# A nanobody against a Microvirus nonstructural protein

The surface this nanobody covers is made of the target's β-strands, the loops beside them and part of a helix. It offers exposed backbone for hydrogen bonds, several hydrophobic side chains and an acidic turn. The target is a Microvirus nonstructural protein, possibly just one domain of it. All structures and binding outcomes here come from a predictive model, and none has been measured in the laboratory.

Target sequence: MKVNIYSIRDELAELYGNLFLVNPKVAMRQFGLMQQEMEAADKKDRVIYLMGTFDAETGEIELVHPQAVFKLEREESND

Starting nanobody: QVQLVESGGGLVQAGASLRLSCAASGSLDSISVFMMGWYRQAPGKQRELVAAIKYGSGKANYADSVKGRFTISRDRAKNMVYLQMNSLKPEDTAVYYCNFVYSEGGFLYLSWGQGTQVTVSS

Backbone model:
């Protein structure tokens, strides 16, 4: 089974965070839950990027040119 | 957060052996390891799988180019992964990286080490 490799990039700092793995079939639902649960300061300027794929049976990794797929910052913050 | 440190690299002649080690550190009590692996990147090439081992079963997978020469193993008690590299060839020259795939706090993460250089002279 192949899963996607993601990273949260701080767009202001231009730095990629830790790599995490999500099944692409549930990725958007998972990202929505993350957006709901994260503190506003942790979401500012943060965007989730697709970084590649990982094969959970073999360990094979294919890296791709990073592609923005989900913006974490909300339009309004309820601090 | 898991931090990984590779060691055991160096300059050797063709036909020699090396043993790479990868140690995990950080808050290890809260993680569940799924898989560990060794990857390599030669100048101008993409990072490629060398060997991977499933944490629970110990089942290993190898790149065709290293089968029969390299052996991956792990020590679950110490959260270590090893790569025994025998019959080294100049084509094995690369930076070798370990990674761990693990779960923490309901998420599945992949962490890389910083790499260790292996150079095999003819």
């Amino acid at each position: 089974m192949k899963v996607n490799i993601y990273s949260i990039r701080d767009e202001l700092a231009e730095l990629y965070g830790n790599l995490f793995l999500v099944n692409p079939k549930v990725a958007m639902r998972q990202f929505g839950l993350m957006q709901q649960e994260m503190e506003a300061a942790d979401k500012k300027d943060r965007v989730i990027y697709l970084m590649g794929t990982f094969d959970a049976e073999t360990g094979e990794i294919e890296l791709v040119h990073p592609q923005a797929v989900f913006k974490l910052e909300r339009e309004e913050s309820n601090d | 957060q898991v931090q990984l440190v590779e060691s055991g690299g160096g300059l050797v002649q063709a036909g020699a052996s090396l043993r790479l080690s990868c140690a995990a550190s950080g808050s290890l009590d809260s993680i569940s390891v799924f898989m560990m692996g060794w990857y390599r990147q030669a100048p101008g090439k993409q990072r490629e799988l060398v060997a991977a081992i499933k944490y629970g079963s110990g089942k290993a997978n190898y790149a065709d180019s290293v089968k029969g020469r390299f052996t991956i193993s792990r020590d679950r008690a110490k959260n270590m992964v090893y790569l025994q590299m025998n019959s080294l060839k100049p084509e094995d020259t690369a930076v070798y990286y370990c990674n761990f795939v693990y779960s923490e706090g309901g998420f599945l993460y992949l962490s890389w080490g910083q790499g260790t250089q292996v150079t095999v002279s003819s």

Residues are numbered sequentially along each chain, without an antibody numbering scheme. At the start, the binder's CDR3 runs alongside the target's Leu19 to Leu21 and reaches the helix at Gln30 and Met34. CDR1, CDR2 and the framework cover the target from Phe54 to Ile61. Each step changes the current lead, initially the starting nanobody, and is compared with it.

## Step 1: I31V and L108V

With I31V in CDR1 and L108V in CDR3, computed binding goes down sharply. The binder's Ile31 has no stable contact with the target, whereas its Leu108 lies against the target's Leu21 and forms a backbone hydrogen bond with it. Both changes shorten a hydrophobic side chain. The model cannot place the variant reliably, and the loss cannot be assigned to either change.

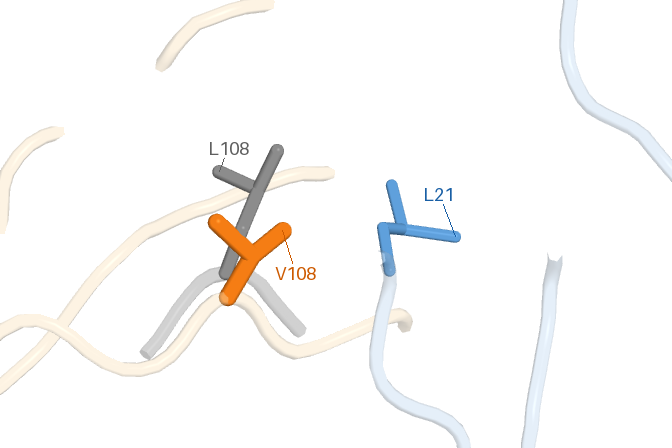
L108V by the target's Leu21, overlaid on the earlier pose, with the old side chain gray, the new one orange and the target blue. The close-ups each come from a single predicted structure, whose polar contacts are dashed; the text counts only contacts that most of the models share.

## Step 2: L108V and Y109T

The predicted effect of L108V with Y109T is strongly negative. The binder's Tyr109, in CDR3, rests its ring on the target's Phe20, and threonine is probably too small to replace that aromatic contact. No dependable binding arrangement emerges, though the valine could also be responsible.

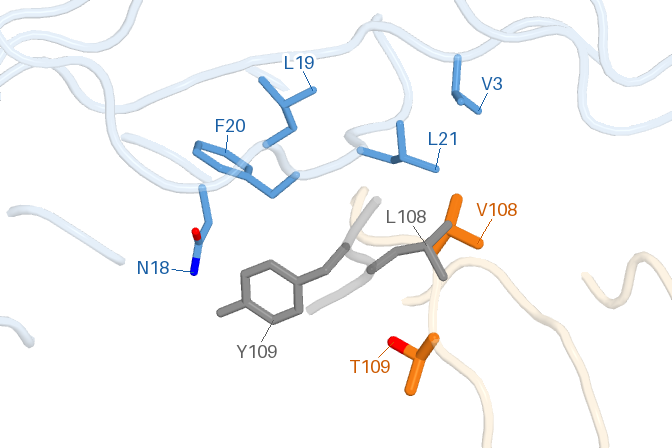
L108V and Y109T near the target's Asn18 to Leu21.

## Step 3: A52T and Y109R

Pairing A52T with Y109R sends computed binding far down, leaving the binder's placement uncertain. Its Ala52, in CDR2, only grazes the target's Thr58 and Gly59. Threonine adds a branch there, while arginine replaces the ring beside the target's Phe20 with a flexible, charged chain. Either could disturb the fit.

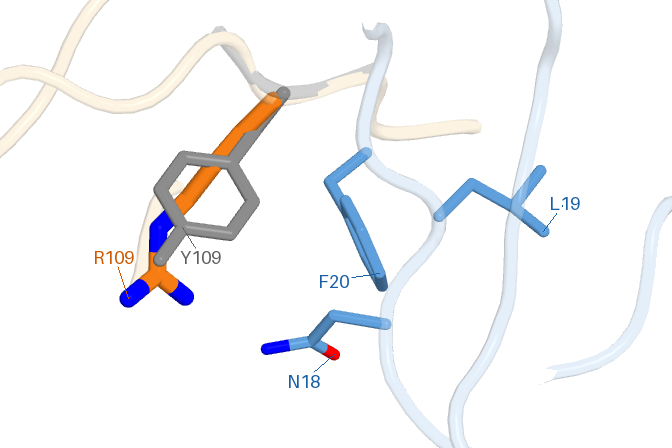
Y109R by the target's Asn18, Leu19 and Phe20, overlaid on the earlier pose.

## Step 4: Y55D and L108V

Y55D together with L108V has a positive predicted effect, and the variant becomes the current lead. Position 55, in the binder's CDR2, makes no lasting target contact as tyrosine or aspartate. Val108 keeps both the backbone hydrogen bond and the packing with the target's Leu21, and the binder's Leu110 now reaches the target's Phe54.

Valine suits an extended strand, which may help, but neither change is isolated. Its presence here suggests that its partners caused the losses in steps 1 and 2, unless Asp55 compensates for it.

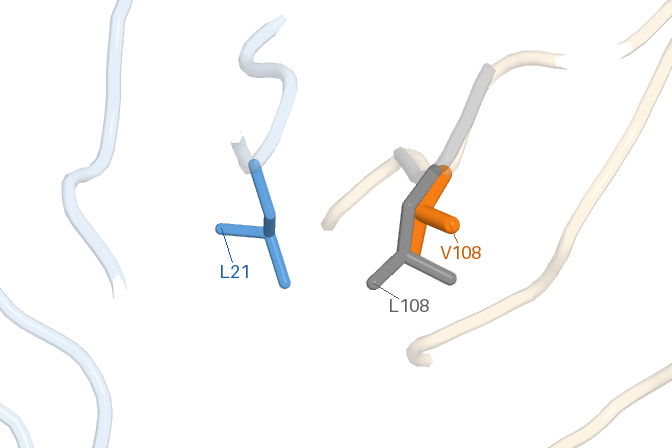
L108V beside the target's Leu21.

## Step 5: N99V

Computed binding drops steeply with N99V alone. The binder's Asn99, at the base of CDR3, just brushes the target's Ile61. A hydrophobic residue might seem a natural match, yet the valine variant has no trustworthy placement. So faint a contact does not explain so large a loss.

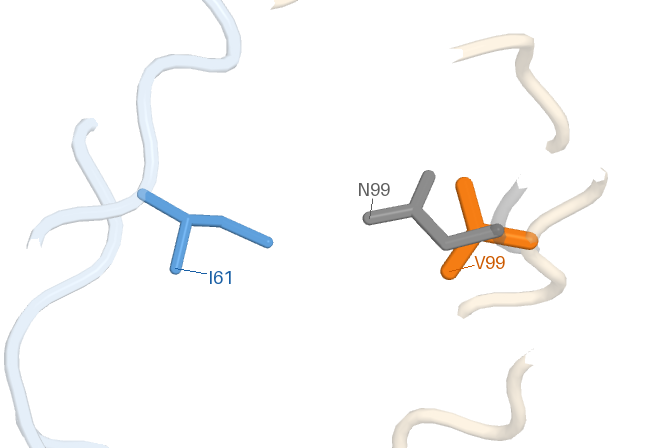
N99V near the target's Ile61.

## Step 6: Y109D

For Y109D, the predicted effect is heavily negative, and the model no longer settles on a complex. In the current lead, Tyr109 lies against the target's Asn18 and Phe20. This single change shows that the position matters, probably because a short, charged side chain cannot cover the target's phenyl ring as tyrosine does.

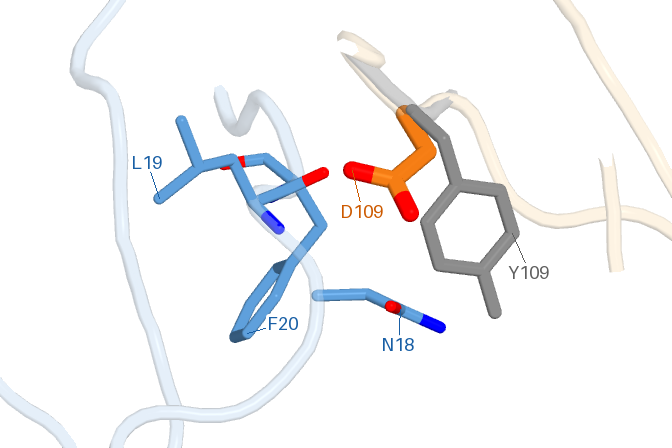
Y109D by the target's Asn18, Leu19 and Phe20, overlaid on the earlier pose.

## Step 7: L110Y

L110Y takes computed binding a long way down. The binder's Leu110, in CDR3, forms a backbone hydrogen bond with the target's Leu19 and nestles among the target's Leu19, Leu21 and Phe54. With tyrosine, the docking becomes uncertain. Its longer, rigid ring and polar hydroxyl likely fit this hydrophobic hollow poorly.

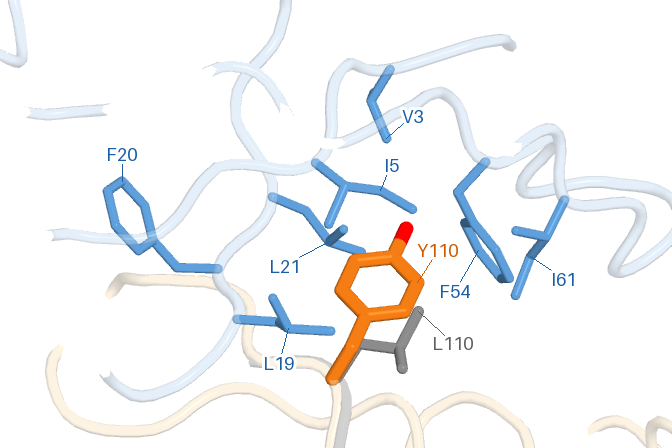
L110Y among the target's Leu19, Leu21, Phe54 and Ile61, overlaid on the earlier pose.

## Step 8: N61M and V101P

Combining N61M in CDR2 with V101P in CDR3 gives a large negative predicted effect and no reliable complex. The binder's Asn61 touches the target's Thr58 and hydrogen-bonds to its backbone, which a methionine side chain is ill suited to do. The binder's Val101 sits against the target's Phe54, and proline could distort the strand there. The two possible costs cannot be separated.

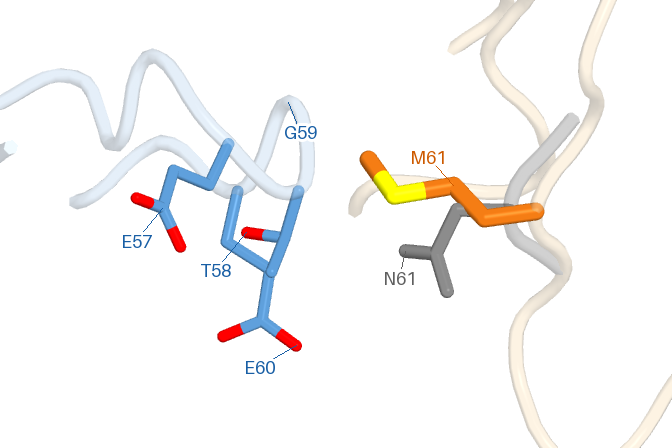
N61M by the target's Glu57 to Glu60, overlaid on the earlier pose.

## Step 9: Y109G and L110M

Under Y109G and L110M, computed binding falls a great deal. Glycine removes the binder's ring from the target's Asn18 and Phe20 and may loosen the CDR3 strand. Methionine remains hydrophobic but offers a different shape to the target's Leu19, Leu21 and Phe54. The variant cannot be positioned with confidence, so methionine's own effect is unknown.

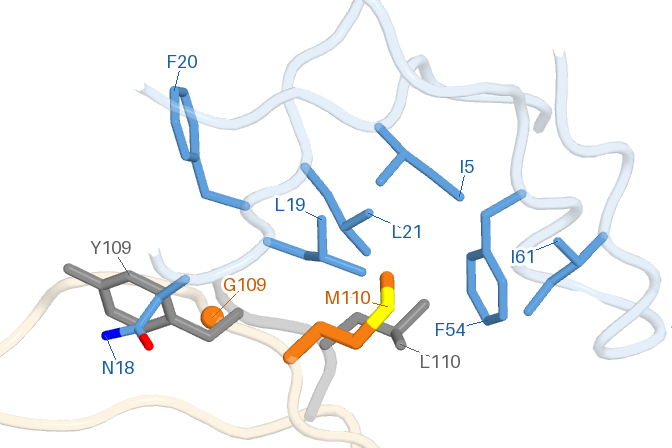
Y109G and L110M near the target's Asn18 to Leu21 and Phe54, overlaid on the earlier pose.

## Step 10: N99W and F107M

Computed binding goes up with N99W and F107M, both in CDR3, and both pass into the current lead. Where Asn99 hardly reached the target's Ile61, Trp99 lies against the target's Phe54 and Gly59. Glycine has no side chain, so a broad ring can approach its backbone closely. Met107 keeps phenylalanine's contact with the target's Met34 and adds the target's Phe20.

Nearby, the binder's Met35 gains the target's Gly59 and its Val101 gains the target's Leu21, while its Leu110 trades the target's Phe54 for Ile61. Fuller hydrophobic packing is a plausible cause of the gain, but the credit belongs to the pair.

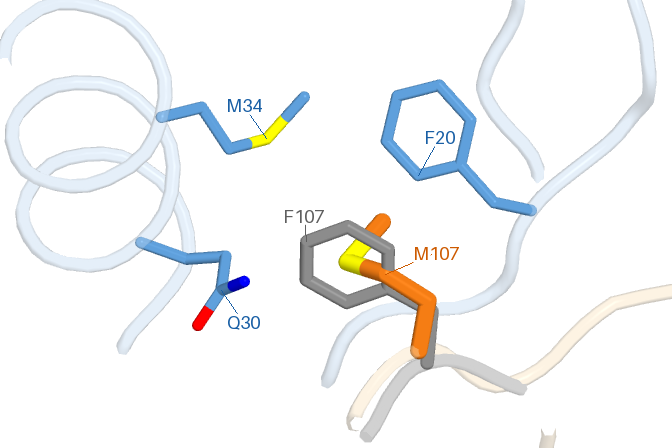
F107M near the target's Phe20, Gln30 and Met34.

## Step 11: A60T

The predicted effect of A60T is positive, and Thr60 joins the current lead. Neither alanine nor threonine holds a contact with the target from this CDR2 position. The binder's Met35 picks up the target's Thr58, while its Gln1 and Leu110 lose packing with the target's Asn18 and Ile61, respectively. These shifts do not clearly explain the gain. Threonine may act indirectly by steadying the binder's own strand.

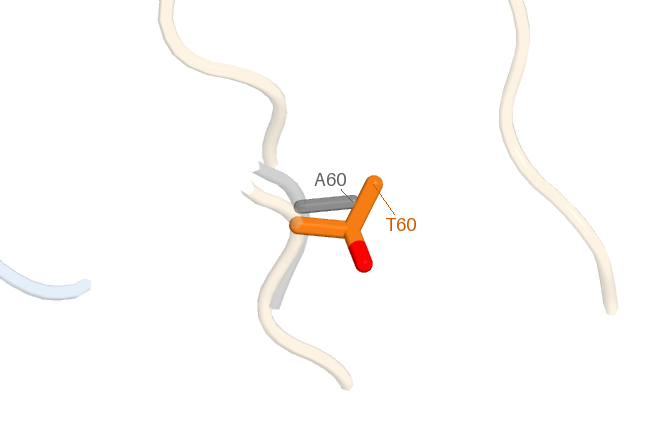
A60T, with no target residue close enough to be drawn.

## Step 12: W99Y and L110N

W99Y plus L110N brings computed binding down severely, with no convincing arrangement of the chains. Tyrosine offers a smaller ring than Trp99 to the target's Phe54 and Gly59. Asparagine puts a polar amide where the binder's Leu110 meets the target's Leu19 and Leu21. Both changes plausibly weaken the hydrophobic center of the interface.

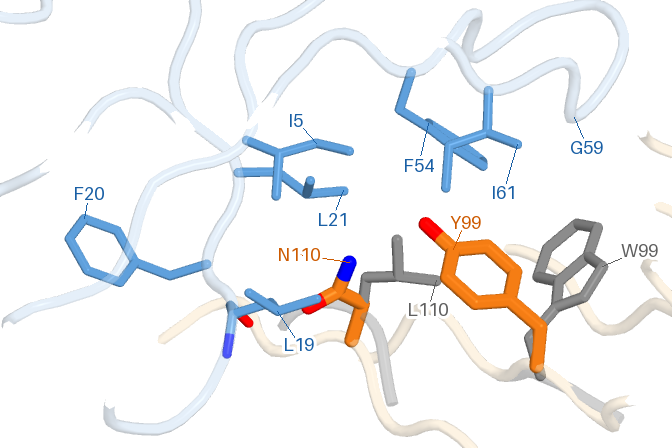
W99Y and L110N near the target's Leu19, Leu21, Phe54 and Gly59, overlaid on the earlier pose.

## Step 13: A52L and Y109W

With A52L and Y109W, computed binding stays about level, so the current lead is unchanged. Leu52 makes fuller contact with the target's Thr58 than alanine does. Trp109 keeps tyrosine's contacts with the target's Asn18 and Phe20 and adds the target's Leu19. However, the binder's Met35 loses the target's Thr58 and Gly59, and its Lys54 stops packing against the target's Glu57. The gains and losses may cancel.

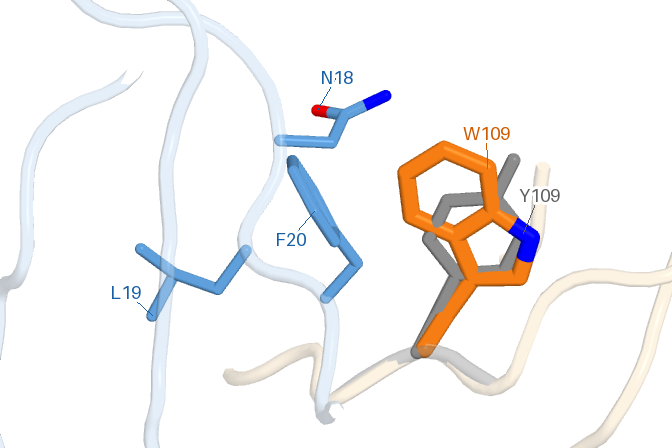
Y109W beside the target's Asn18, Leu19 and Phe20.

## Step 14: A52Q and Y109L

A52Q and Y109L together have a very negative predicted effect, and the binder's location becomes doubtful. Glutamine introduces a polar chain by the target's Thr58 and Gly59, and leucine removes the flat ring from the target's Asn18 and Phe20. Step 13 accommodates larger residues at both positions, so chemistry or shape is a likelier problem than added bulk.

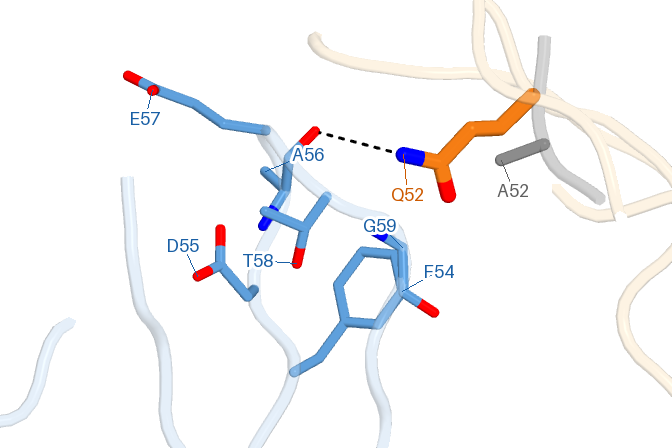
A52Q near the target's Phe54 to Gly59.

## Step 15: M35L and K54H

The predicted effect of M35L with K54H is roughly neutral, and neither is carried forward. In CDR1, Leu35 retains the target's Phe54 but lacks methionine's reach to the target's Thr58 and Gly59. In CDR2, His54 still touches the target's Glu57, replacing lysine's salt bridge with a hydrogen bond to that residue's backbone. The salt bridge thus appears replaceable, at least in this pairing.

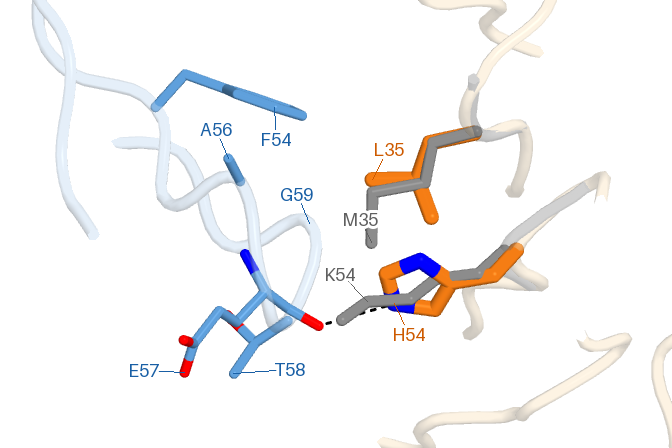
M35L and K54H near the target's Phe54, Glu57, Thr58 and Gly59.

## Step 16: N61D and V108I

Computed binding goes far down with N61D and V108I, and the model finds no secure placement. Isoleucine is a modest enlargement of the binder's Val108, beside the target's Leu21. Aspartate cannot donate a side-chain hydrogen bond to the backbone of the target's Thr58 as Asn61 can, and it brings negative charge near the target's Glu57 and Glu60. That makes N61D the likelier cause, though it is not tested alone.

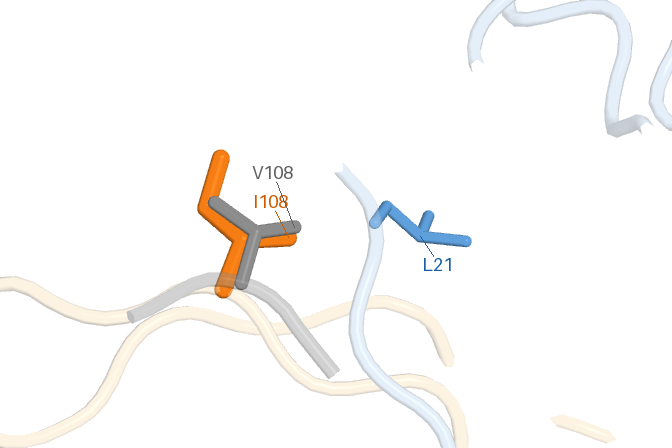
V108I by the target's Leu21, overlaid on the earlier pose.

## Step 17: V101S and Y109F

V101S with Y109F yields a strongly negative predicted effect. The binder's Val101 touches the target's Leu21 and Phe54, and its Tyr109 touches the target's Asn18 and Phe20, but neither replacement keeps a stable contact. The binder's Met35 also leaves the target's Phe54, suggesting that the whole nanobody has shifted. A small polar serine seems a poor match for those hydrophobic partners, although the missing tyrosine hydroxyl could matter too.

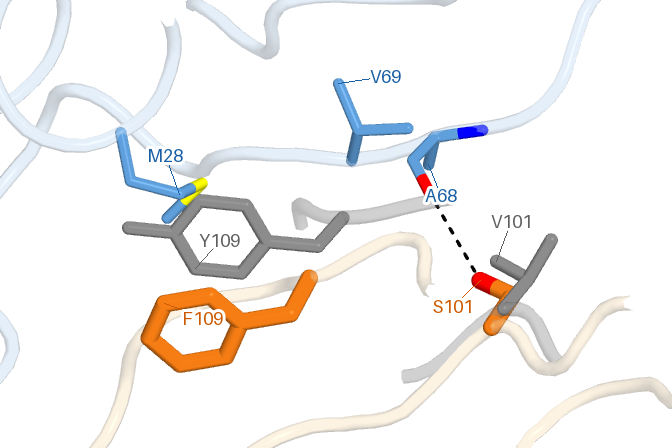
V101S and Y109F with the target's Met28, Ala68 and Val69, the old binder overlaid on the new pose.

## Step 18: W99I and V108W

Computed binding goes down with W99I and V108W. Ile99 gives up tryptophan's contacts with the target's Phe54 and Gly59 and only skims the target's Ile61. Trp108 preserves the backbone hydrogen bond and packing with the target's Leu21.

Elsewhere, the binder's Met35, Val101 and Tyr109 lose the target's Thr58, Leu21 and Asn18, respectively. The binder gains contacts from Phe34 to the target's Ala56 and from Leu110 to the target's Ile61, whose backbone also hydrogen-bonds with the binder's Tyr39. These apparently do not make up for the losses, with the missing ring at 99 the likelier cost.

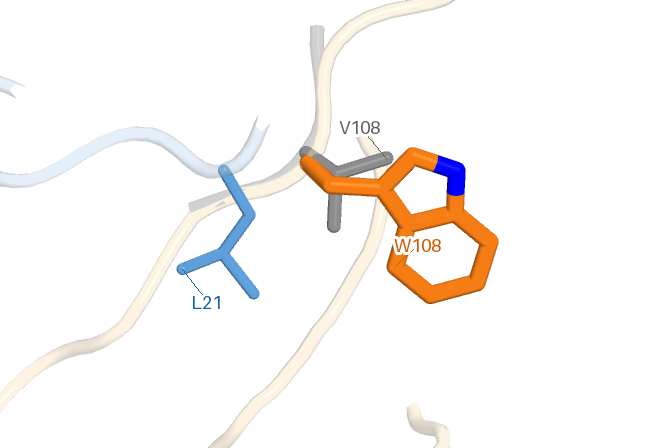
V108W beside the target's Leu21.

## Step 19: W99H

On its own, W99H has a large negative predicted effect, leaving no well-defined complex. Histidine is aromatic, but smaller and more polar than tryptophan. It probably cannot cover the target's Phe54 and Gly59 in the same way. Because this change is isolated, it supports a real contribution from Trp99 in the current lead.

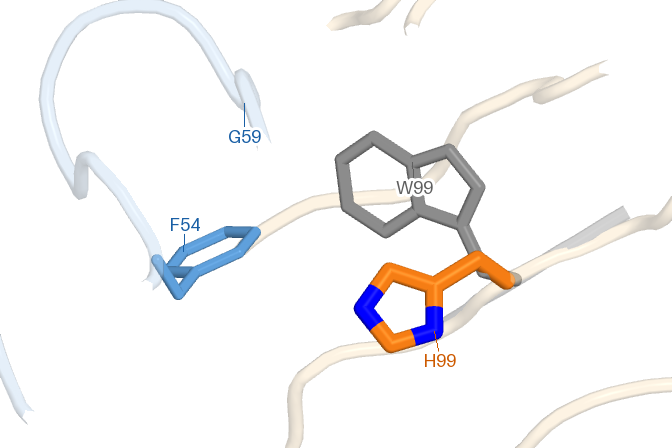
W99H by the target's Phe54 and Gly59, overlaid on the earlier pose.

## The final design

The best design overall is the lead from step 11, carrying Y55D, A60T, N99W, F107M and L108V. Its computed binding is far above that of the starting nanobody, and its interface is predicted with confidence.

Final nanobody: QVQLVESGGGLVQAGASLRLSCAASGSLDSISVFMMGWYRQAPGKQRELVAAIKDGSGKTNYADSVKGRFTISRDRAKNMVYLQMNSLKPEDTAVYYCWFVYSEGGMVYLSWGQGTQVTVSS

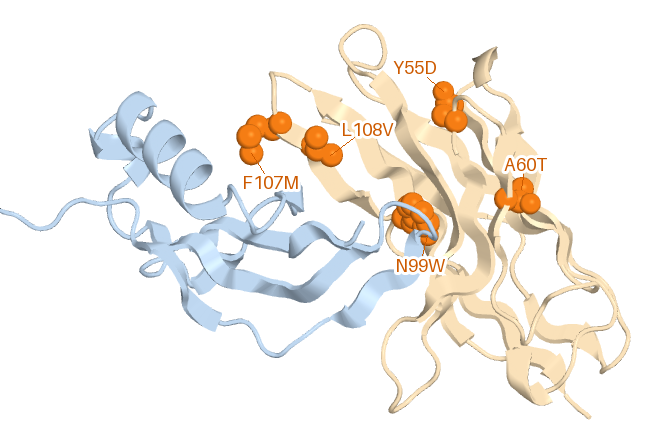
The whole final complex, with the target pale blue, the binder pale orange and the side chains that differ from the start as orange spheres.

## What this target wants from a binder

The predictions favor a CDR3 strand whose positions 108 and 110 pair with the backbone of the target's Leu21 and Leu19. Leucine, valine and tryptophan all keep the bond at 108, with valine in the best design. Position 110 favors leucine. Position 109 favors tyrosine over the target's Asn18 and Phe20, with tryptophan tolerated alongside A52L. Methionine at 107 also meets the target's Phe20.

Around the target's Phe54, the predictions favor tryptophan at binder position 99, valine at 101 and methionine or leucine at 35. At the acidic turn, they favor keeping the binder's Asn61 for the backbone of the target's Thr58, and lysine or histidine at 54 for the target's Glu57. The framework completes the interface, with Tyr39 hydrogen-bonded to the backbone of the target's Gly59, Leu49 against the target's Gly59 and Glu60, and Trp112 against the target's Leu19, Ile61 and Leu63. These framework residues are never varied. Asp55 and Thr60 accompany predicted gains without any stable target contact.

The changes most clearly disfavored are valine or histidine at binder position 99, aspartate at 109 and tyrosine at 110, each tested alone. Paired changes also argue, less firmly, against other nonaromatic residues at 109, asparagine at 110, serine or proline at 101, and giving up the amide at 61.